# Mutating a minibinder against RlpA

The target is the bacterial protein RlpA, a probable endolytic peptidoglycan transglycosylase.

Target sequence: MPQNQSAQQGASTKPEQPGTVLRGKASYYGDEFHGRKTANGEIYDRSKISAAHKTLPFGTIVRVRNLNNNKEIIVRINDRGPFVAGRVIDLSYAAARELDMLRDGVVDVEVTVLE

Starting binder sequence: QRSREERERLYFTFRGLGFEPNEARALARGIDSEKIRELRDEVRREIEELLERADELPPDTVEVLREILAVLQ

Structure prediction before any mutation:
Amino acid sequence: MPQNQSAQQGASTKPEQPGTVLRGKASYYGDEFHGRKTANGEIYDRSKISAAHKTLPFGTIVRVRNLNNNKEIIVRINDRGPFVAGRVIDLSYAAARELDMLRDGVVDVEVTVLE
Amino acid sequence: QRSREERERLYFTFRGLGFEPNEARALARGIDSEKIRELRDEVRREIEELLERADELPPDTVEVLREILAVLQ
């Protein structure tokens, strides 16, 4: 094994493995999405905790930390997107409220795959 | 050309890709401005990069990505 593995641990790109850390910006769903189907066939409910990610398997559990205030929430991936540069996750309204990010709209986050 | 029902479906597709409401509305109506083209091109490139590794993605995700790519042309 290469001698410099410690330099690469913080940049894991295997999103299915527990401990994988992703960084980027988070936003949250607009109210007009309420009641529409997500990519996995569930119904988006703004009052429930859920999230969208471009490639993590549906059902993946992640911890999202708002880097502005260090608040955290655990969410389940049930949707796809966003695909715009720099955005790593879109959160349900309820999740964004728990992270105290509604006024900010878009915040820097750390996303950690838990299971 | 596009029906109201089709524009509504496209709007939500583009919002799910991460476009802002005004951008998604413009894309759904087929409006083509310099700013919209630049944003669309960035998303197209991201999707194309993901599809270079299509074998590593769920098959239904690959199908959706290809459909989105066709809409972004």
């Amino acid at each position: 094994m290469p001698q410099n593995q410690s330099a690469q641990q913080g940049a894991s790109t295997k999103p299915e493995q527990p401990g994988t850390v992703l960084r980027g910006k988070a936003s949250y769903y607009g109210d007009e999405f309420h009641g529409r189907k997500t990519a996995n066939g569930e119904i988006y409910d703004r009052s429930k905790i859920s999230a969208a990610h471009k490639t993590l398997p549906f059902g993946t559990i992640v911890r999202v930390r708002n880097l502005n205030n260090n608040k955290e929430i655990i969410v389940r991936i049930n949707d796809r997107g966003p695909f715009v540069a720099g955005r790593v996750i879109d959160l349900s309204y309820a999740a964004a409220r728990e992270l105290d990010m509604l006024r900010d709209g878009v915040v820097d986050v750390e996303v950690t795959v838990l299971e | 050309q596009r029906s109201r029902e089709e524009r509504e479906r496209l709007y939500f597709t583009f919002r799910g890709l991460g476009f802002e409401p005004n951008e998604a509305r413009a894309l759904a109506r087929g409006i083509d401005s310099e700013k919209i083209r630049e944003l669309r091109d960035e998303v197209r490139r991201e999707i194309e990069e993901l599809l270079e590794r299509a074998d590593e993605l769920p098959p239904d995700t690959v199908e959706v990505l290809r459909e989105i790519l066709a809409v972004l042309q």

All structures and binding effects here were computed rather than measured, so they may be mistaken.

## E49R+I68A

The first candidate, E49R+I68A, ranked far higher than the starting binder and became the working design. Neither position held a steady target contact before or after, and binder L17 even lost its backbone hydrogen bond to target V84. The contacts did not explain the gain.

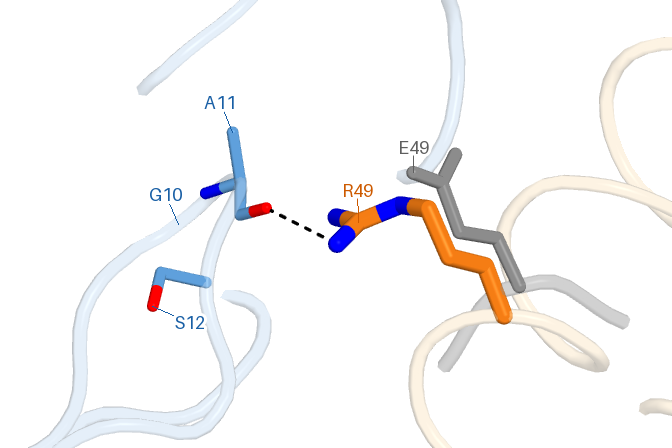
E49R near target G10, A11 and S12, with the old side chain gray, the new one orange and target residues blue. Dashes in these pictures mark polar contacts in a single prediction; some don't hold up in repeat predictions, and the text doesn't count them.

## L17K+E56L

Computed binding went down sharply with L17K+E56L. Binder L17 had rested against target F83 and hydrogen-bonded to it backbone to backbone, while binder E56 had touched target T13. The candidate could not be placed reliably. A charged lysine probably suited the aromatic F83 poorly, though E56L may have contributed.

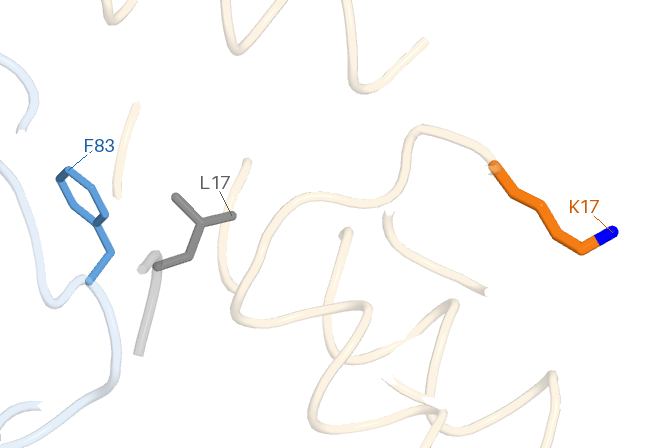
L17K beside target F83, overlaid on the earlier design's pose.

## I47F

I47F was expected to be a much weaker binder. The isoleucine, in the binder's third helix, had nestled against target F83, and its replacement left the binding mode uncertain. Both side chains are hydrophobic, so the ring's bulk and shape were the likely problem.

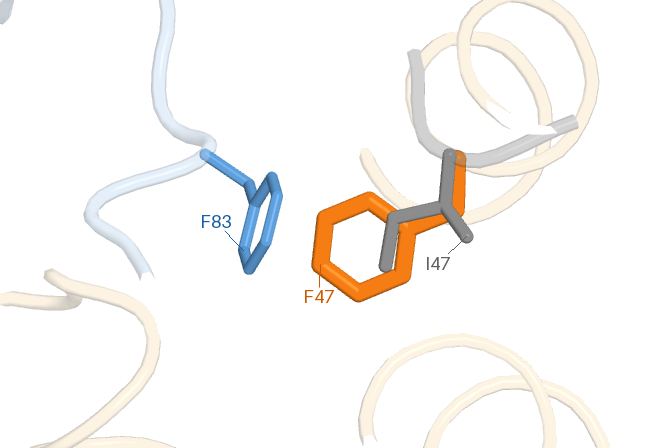
I47F and target F83, superimposed on the earlier design's pose.

## T61S+V64Q

T61S+V64Q was inferior by the score. Both residues, in the binder's fourth helix, had leaned on target R80. Serine kept threonine's hydrogen bond but lost its packing, and glutamine only grazed target A39 and R80. This suggested that R80 favored nonpolar contact as well as a polar partner.

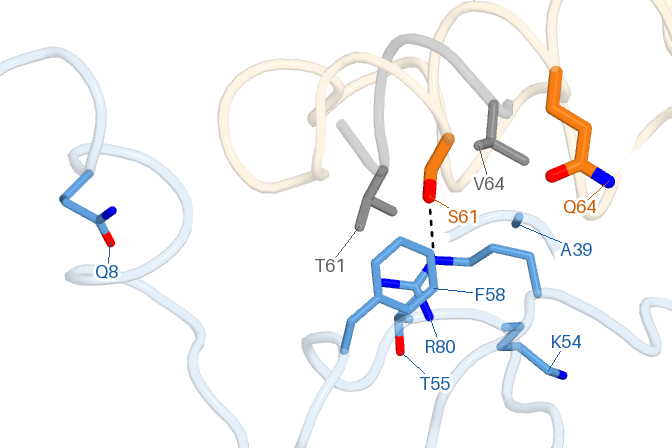
T61S+V64Q among target A39, K54, T55, F58 and R80.

## R49E+L50A

The modelled interaction got much weaker with R49E+L50A. Binder L50 had spanned target K54, T55 and F83, whereas alanine just brushed T55. Binder E46 gained contacts with target F83 and A85, evidently too little to compensate. Lost leucine packing was a plausible cause, but reverting position 49, still without a steady contact, might also have undone the earlier gain.

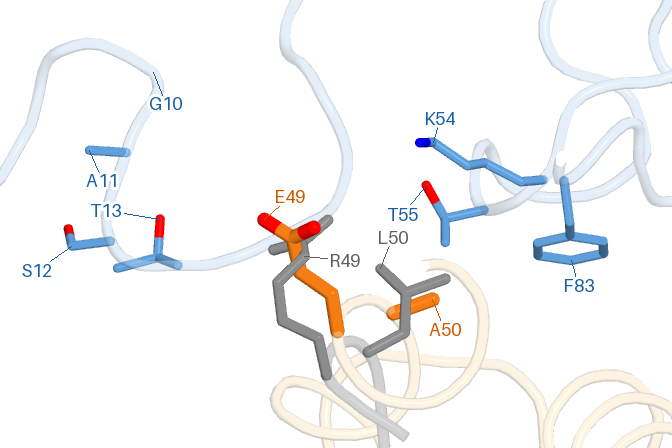
R49E+L50A with target residues including K54, T55 and F83.

## R53W

R53W left computed binding about level, and was not kept. The arginine in this binder loop had no steady partner. Tryptophan lay along target S12 through P15 and hydrogen-bonded to the S12 and T13 backbone, while binder L57 also reached P15. That stretch near the target's N-terminus may be too mobile to reward extra contact.

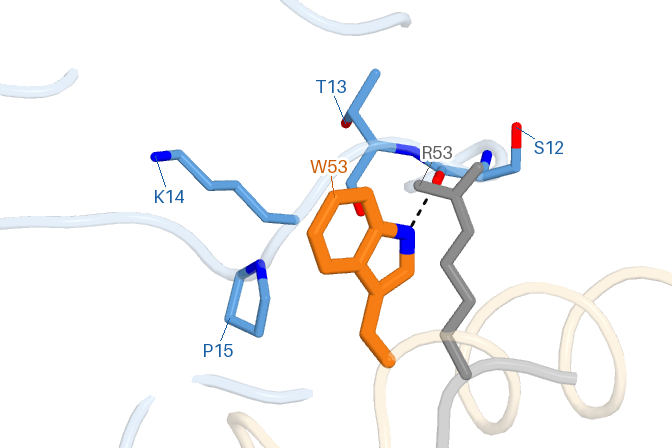
R53W alongside target S12, T13, K14 and P15.

## E20Y+R53Y

The E20Y+R53Y candidate ranked lower. Binder E20 had formed a salt bridge with target R87, but tyrosine only skimmed R87 and V106. Binder Y53 found target T13. Since tryptophan had been neutral at 53, the missing charge pair seemed the likelier cause.

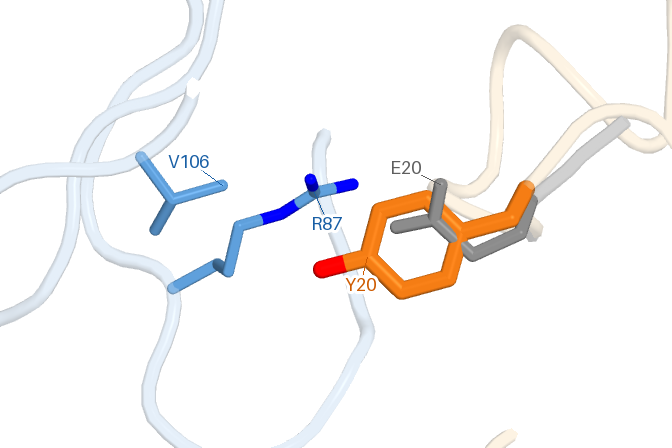
E20Y near target R87 and V106.

## E8M+F19L

E8M+F19L was far inferior by the score, and yielded no dependable pose. In the working design, binder E8 had no steady target contact and binder F19 only grazed target V84. Such sparse contacts did not account for the drop, though F19 may have supported the binder's own fold.

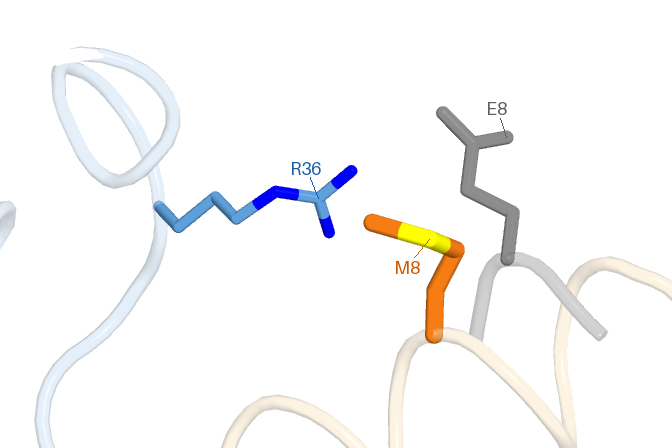
E8M near target R36, laid over the earlier design's pose.

## P58E

With P58E, computed binding went up, and this candidate became the working design. The proline, in the loop before the binder's fourth helix, had made no lasting contact. Glutamate settled against target P57. No salt bridge appeared, so the benefit may have come from that packing or from a less constrained loop.

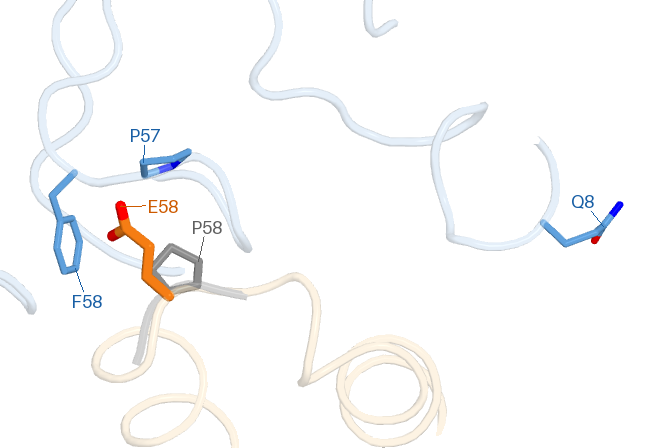
P58E with target Q8, P57 and F58.

## T61S

On its own, T61S was expected to be a far weaker binder. Threonine had both hydrogen-bonded to target R80 and pressed against it, and with serine the complex could not be modelled with confidence. Serine retains the hydroxyl, which pointed to threonine's methyl group as important. It was unclear why the drop exceeded that of T61S+V64Q, though the working design had changed in between.

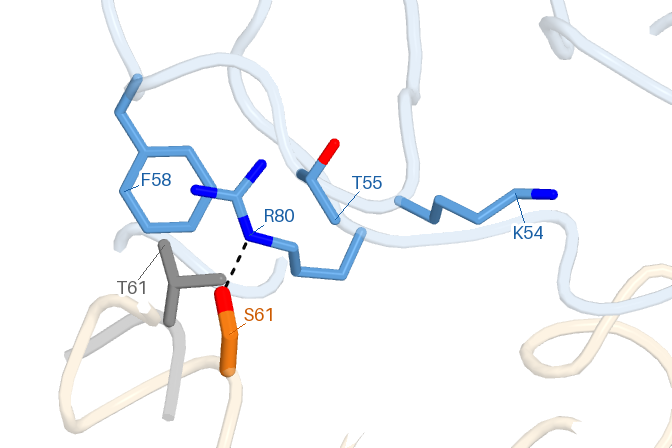
T61S amid target K54, T55, F58 and R80.

## I47T+V64F

I47T+V64F ranked far lower. The smaller, polar threonine lost isoleucine's contact with target F83. Phenylalanine at binder position 64 reached F83 but gave up valine's contact with target R80, and binder D60 came away from target F58. The new ring apparently could not replace the original packing, although neither mutation was tested alone.

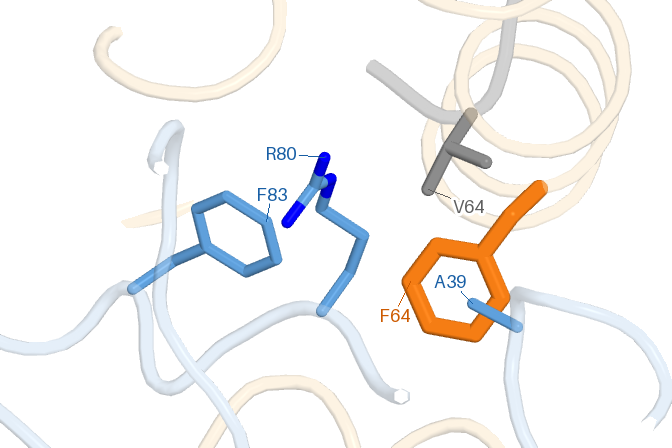
V64F near target A39, R80 and F83.

## F12R+E46M

Computed binding fell steeply for F12R+E46M, which had no trustworthy pose. F12, in the binder's first helix, had sat against target E32, F33 and R36, and binder E46 had formed a salt bridge with target K54. Putting a positive charge near R36 and removing the negative one near K54 could each have hurt.

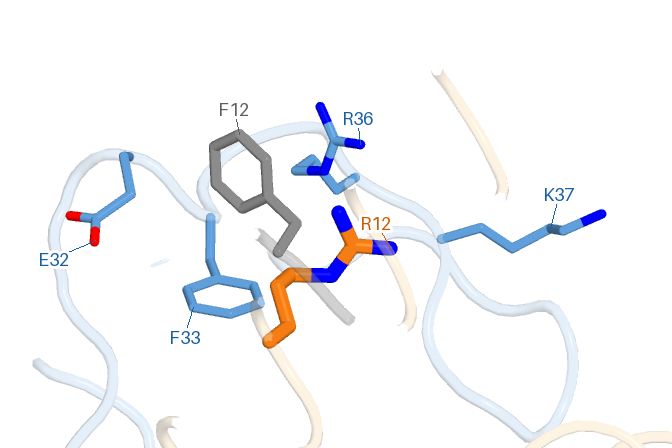
F12R with target E32, F33, R36 and K37, overlaid on the earlier design's pose.

## F12Y+R53N

The modelled interaction also got much weaker with F12Y+R53N, and the binder's placement was again uncertain. Binder R53 had only brushed target Q9, and its replacement by tryptophan had been tolerated. Suspicion therefore fell on position 12, where tyrosine's hydroxyl may not have fitted against target E32, F33 and R36.

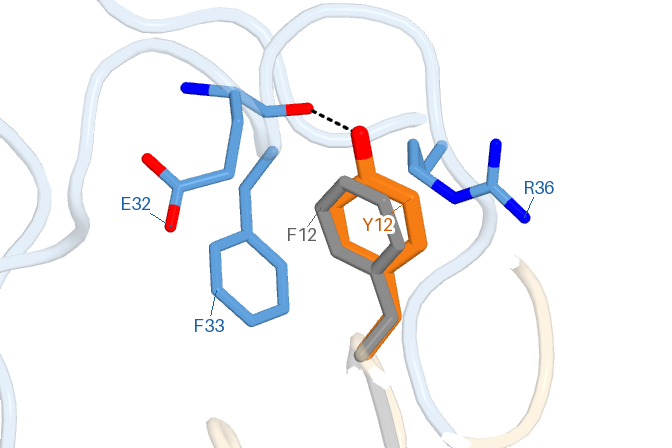
F12Y beside target E32, F33 and R36.

## R15A+E58M

R15A+E58M was expected to be a much weaker binder. Alanine kept binder R15's contact with target F33 but lost its salt bridge to target E32. Methionine at binder position 58 scarcely reached target P57. Binder Y11 gained packing against E32, which apparently did not offset these losses.

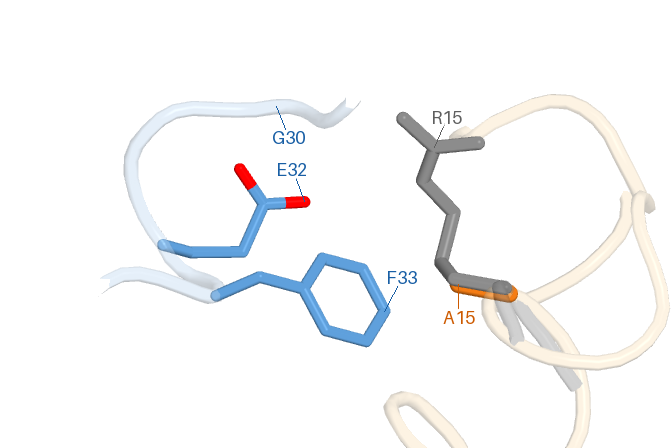
R15A near target G30, E32 and F33.

## Y11F+E20P

Y11F+E20P ranked lower. Without its hydroxyl, binder residue 11 lost the hydrogen bond to target E32 and made only glancing contact. Proline at binder position 20 gave up the salt bridge to target R87. Either polar loss could have outweighed the packing that binder E46 gained against target K54.

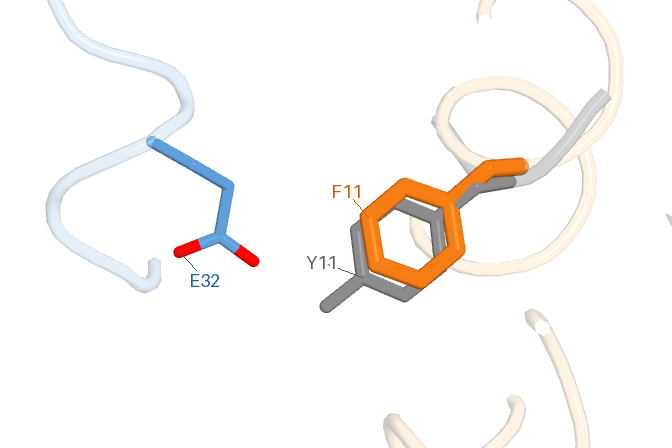
Y11F next to target E32.

## D60E

D60E scored about the same, so the working design was unchanged. Both aspartate and glutamate, early in the binder's fourth helix, rested against target F58. With charge and contact preserved, the extra methylene seemed to matter little.

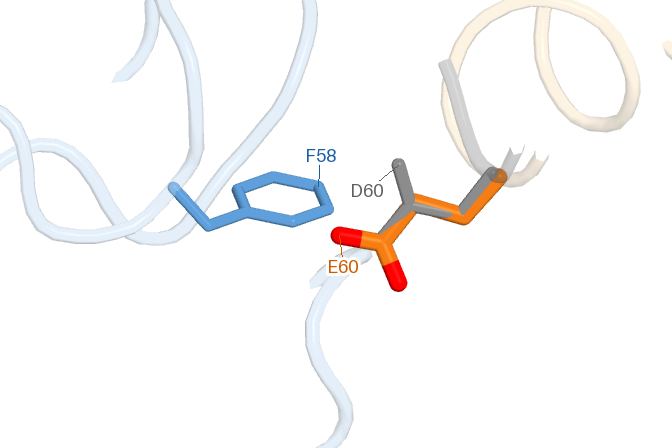
D60E beside target F58.

## K35R+V64I+A68L

K35R+V64I+A68L was superior by the score and became the working design. Binder I64 kept valine's contact with target R80 and extended to target F58. Binder L68 reached target F83, which neither alanine nor the original isoleucine had steadily touched. Binder position 35 still had no steady partner. Fuller hydrophobic packing was the likely reason for the gain, though no single mutation could be credited.

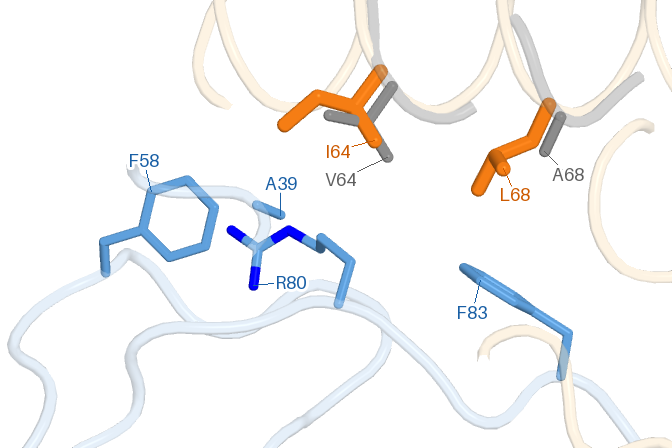
V64I+A68L with target A39, F58, R80 and F83.

## The final design

The best design carried K35R+E49R+P58E+V64I+I68L relative to the start. It ranked far higher than the starting binder, and its interface was predicted with confidence.

Final binder sequence: QRSREERERLYFTFRGLGFEPNEARALARGIDSERIRELRDEVRREIERLLERADELEPDTVEILRELLAVLQ

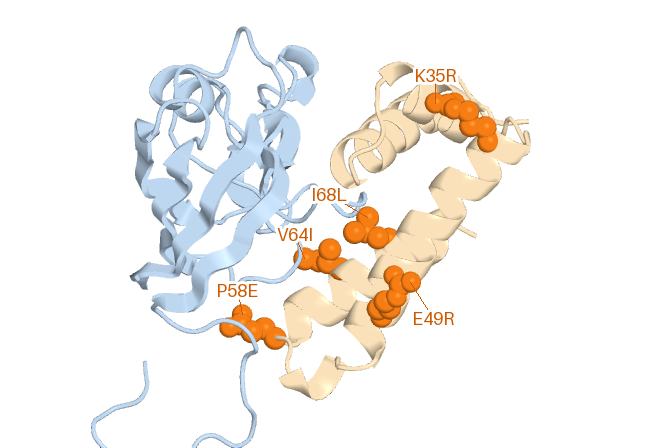
The whole final complex, with the target pale blue, the binder pale orange and side chains that differ from the start as orange spheres.

## What RlpA wants from a binder

The predictions favored an aliphatic cluster around target F83, supplied by binder L17, V43, I47, L50, L65 and L68. Next to it, target R80 was best served by threonine at binder position 61, which offered both a hydrogen bond and packing, and by isoleucine at 64, which also reached target F58. Glutamate was preferred at binder position 58, against target P57.

At the target's E32, F33 and R36 patch, the predictions favored phenylalanine at binder position 12 and arginine at 15, paired with E32. Binder E46 supplied an acidic partner for target K54. Binder Y11, E20 and R49 also looked worth keeping, although they were absent from the final design's main contacts and were only changed alongside other residues.

The clearest things to avoid were phenylalanine at binder position 47 and serine at 61, each predicted to be very costly alone. Paired mutations also argued against shrinking or adding polarity to the residues around target F83, replacing binder F12, or removing salt bridges. Extra contact with the target's N-terminal stretch brought no predicted benefit on its own.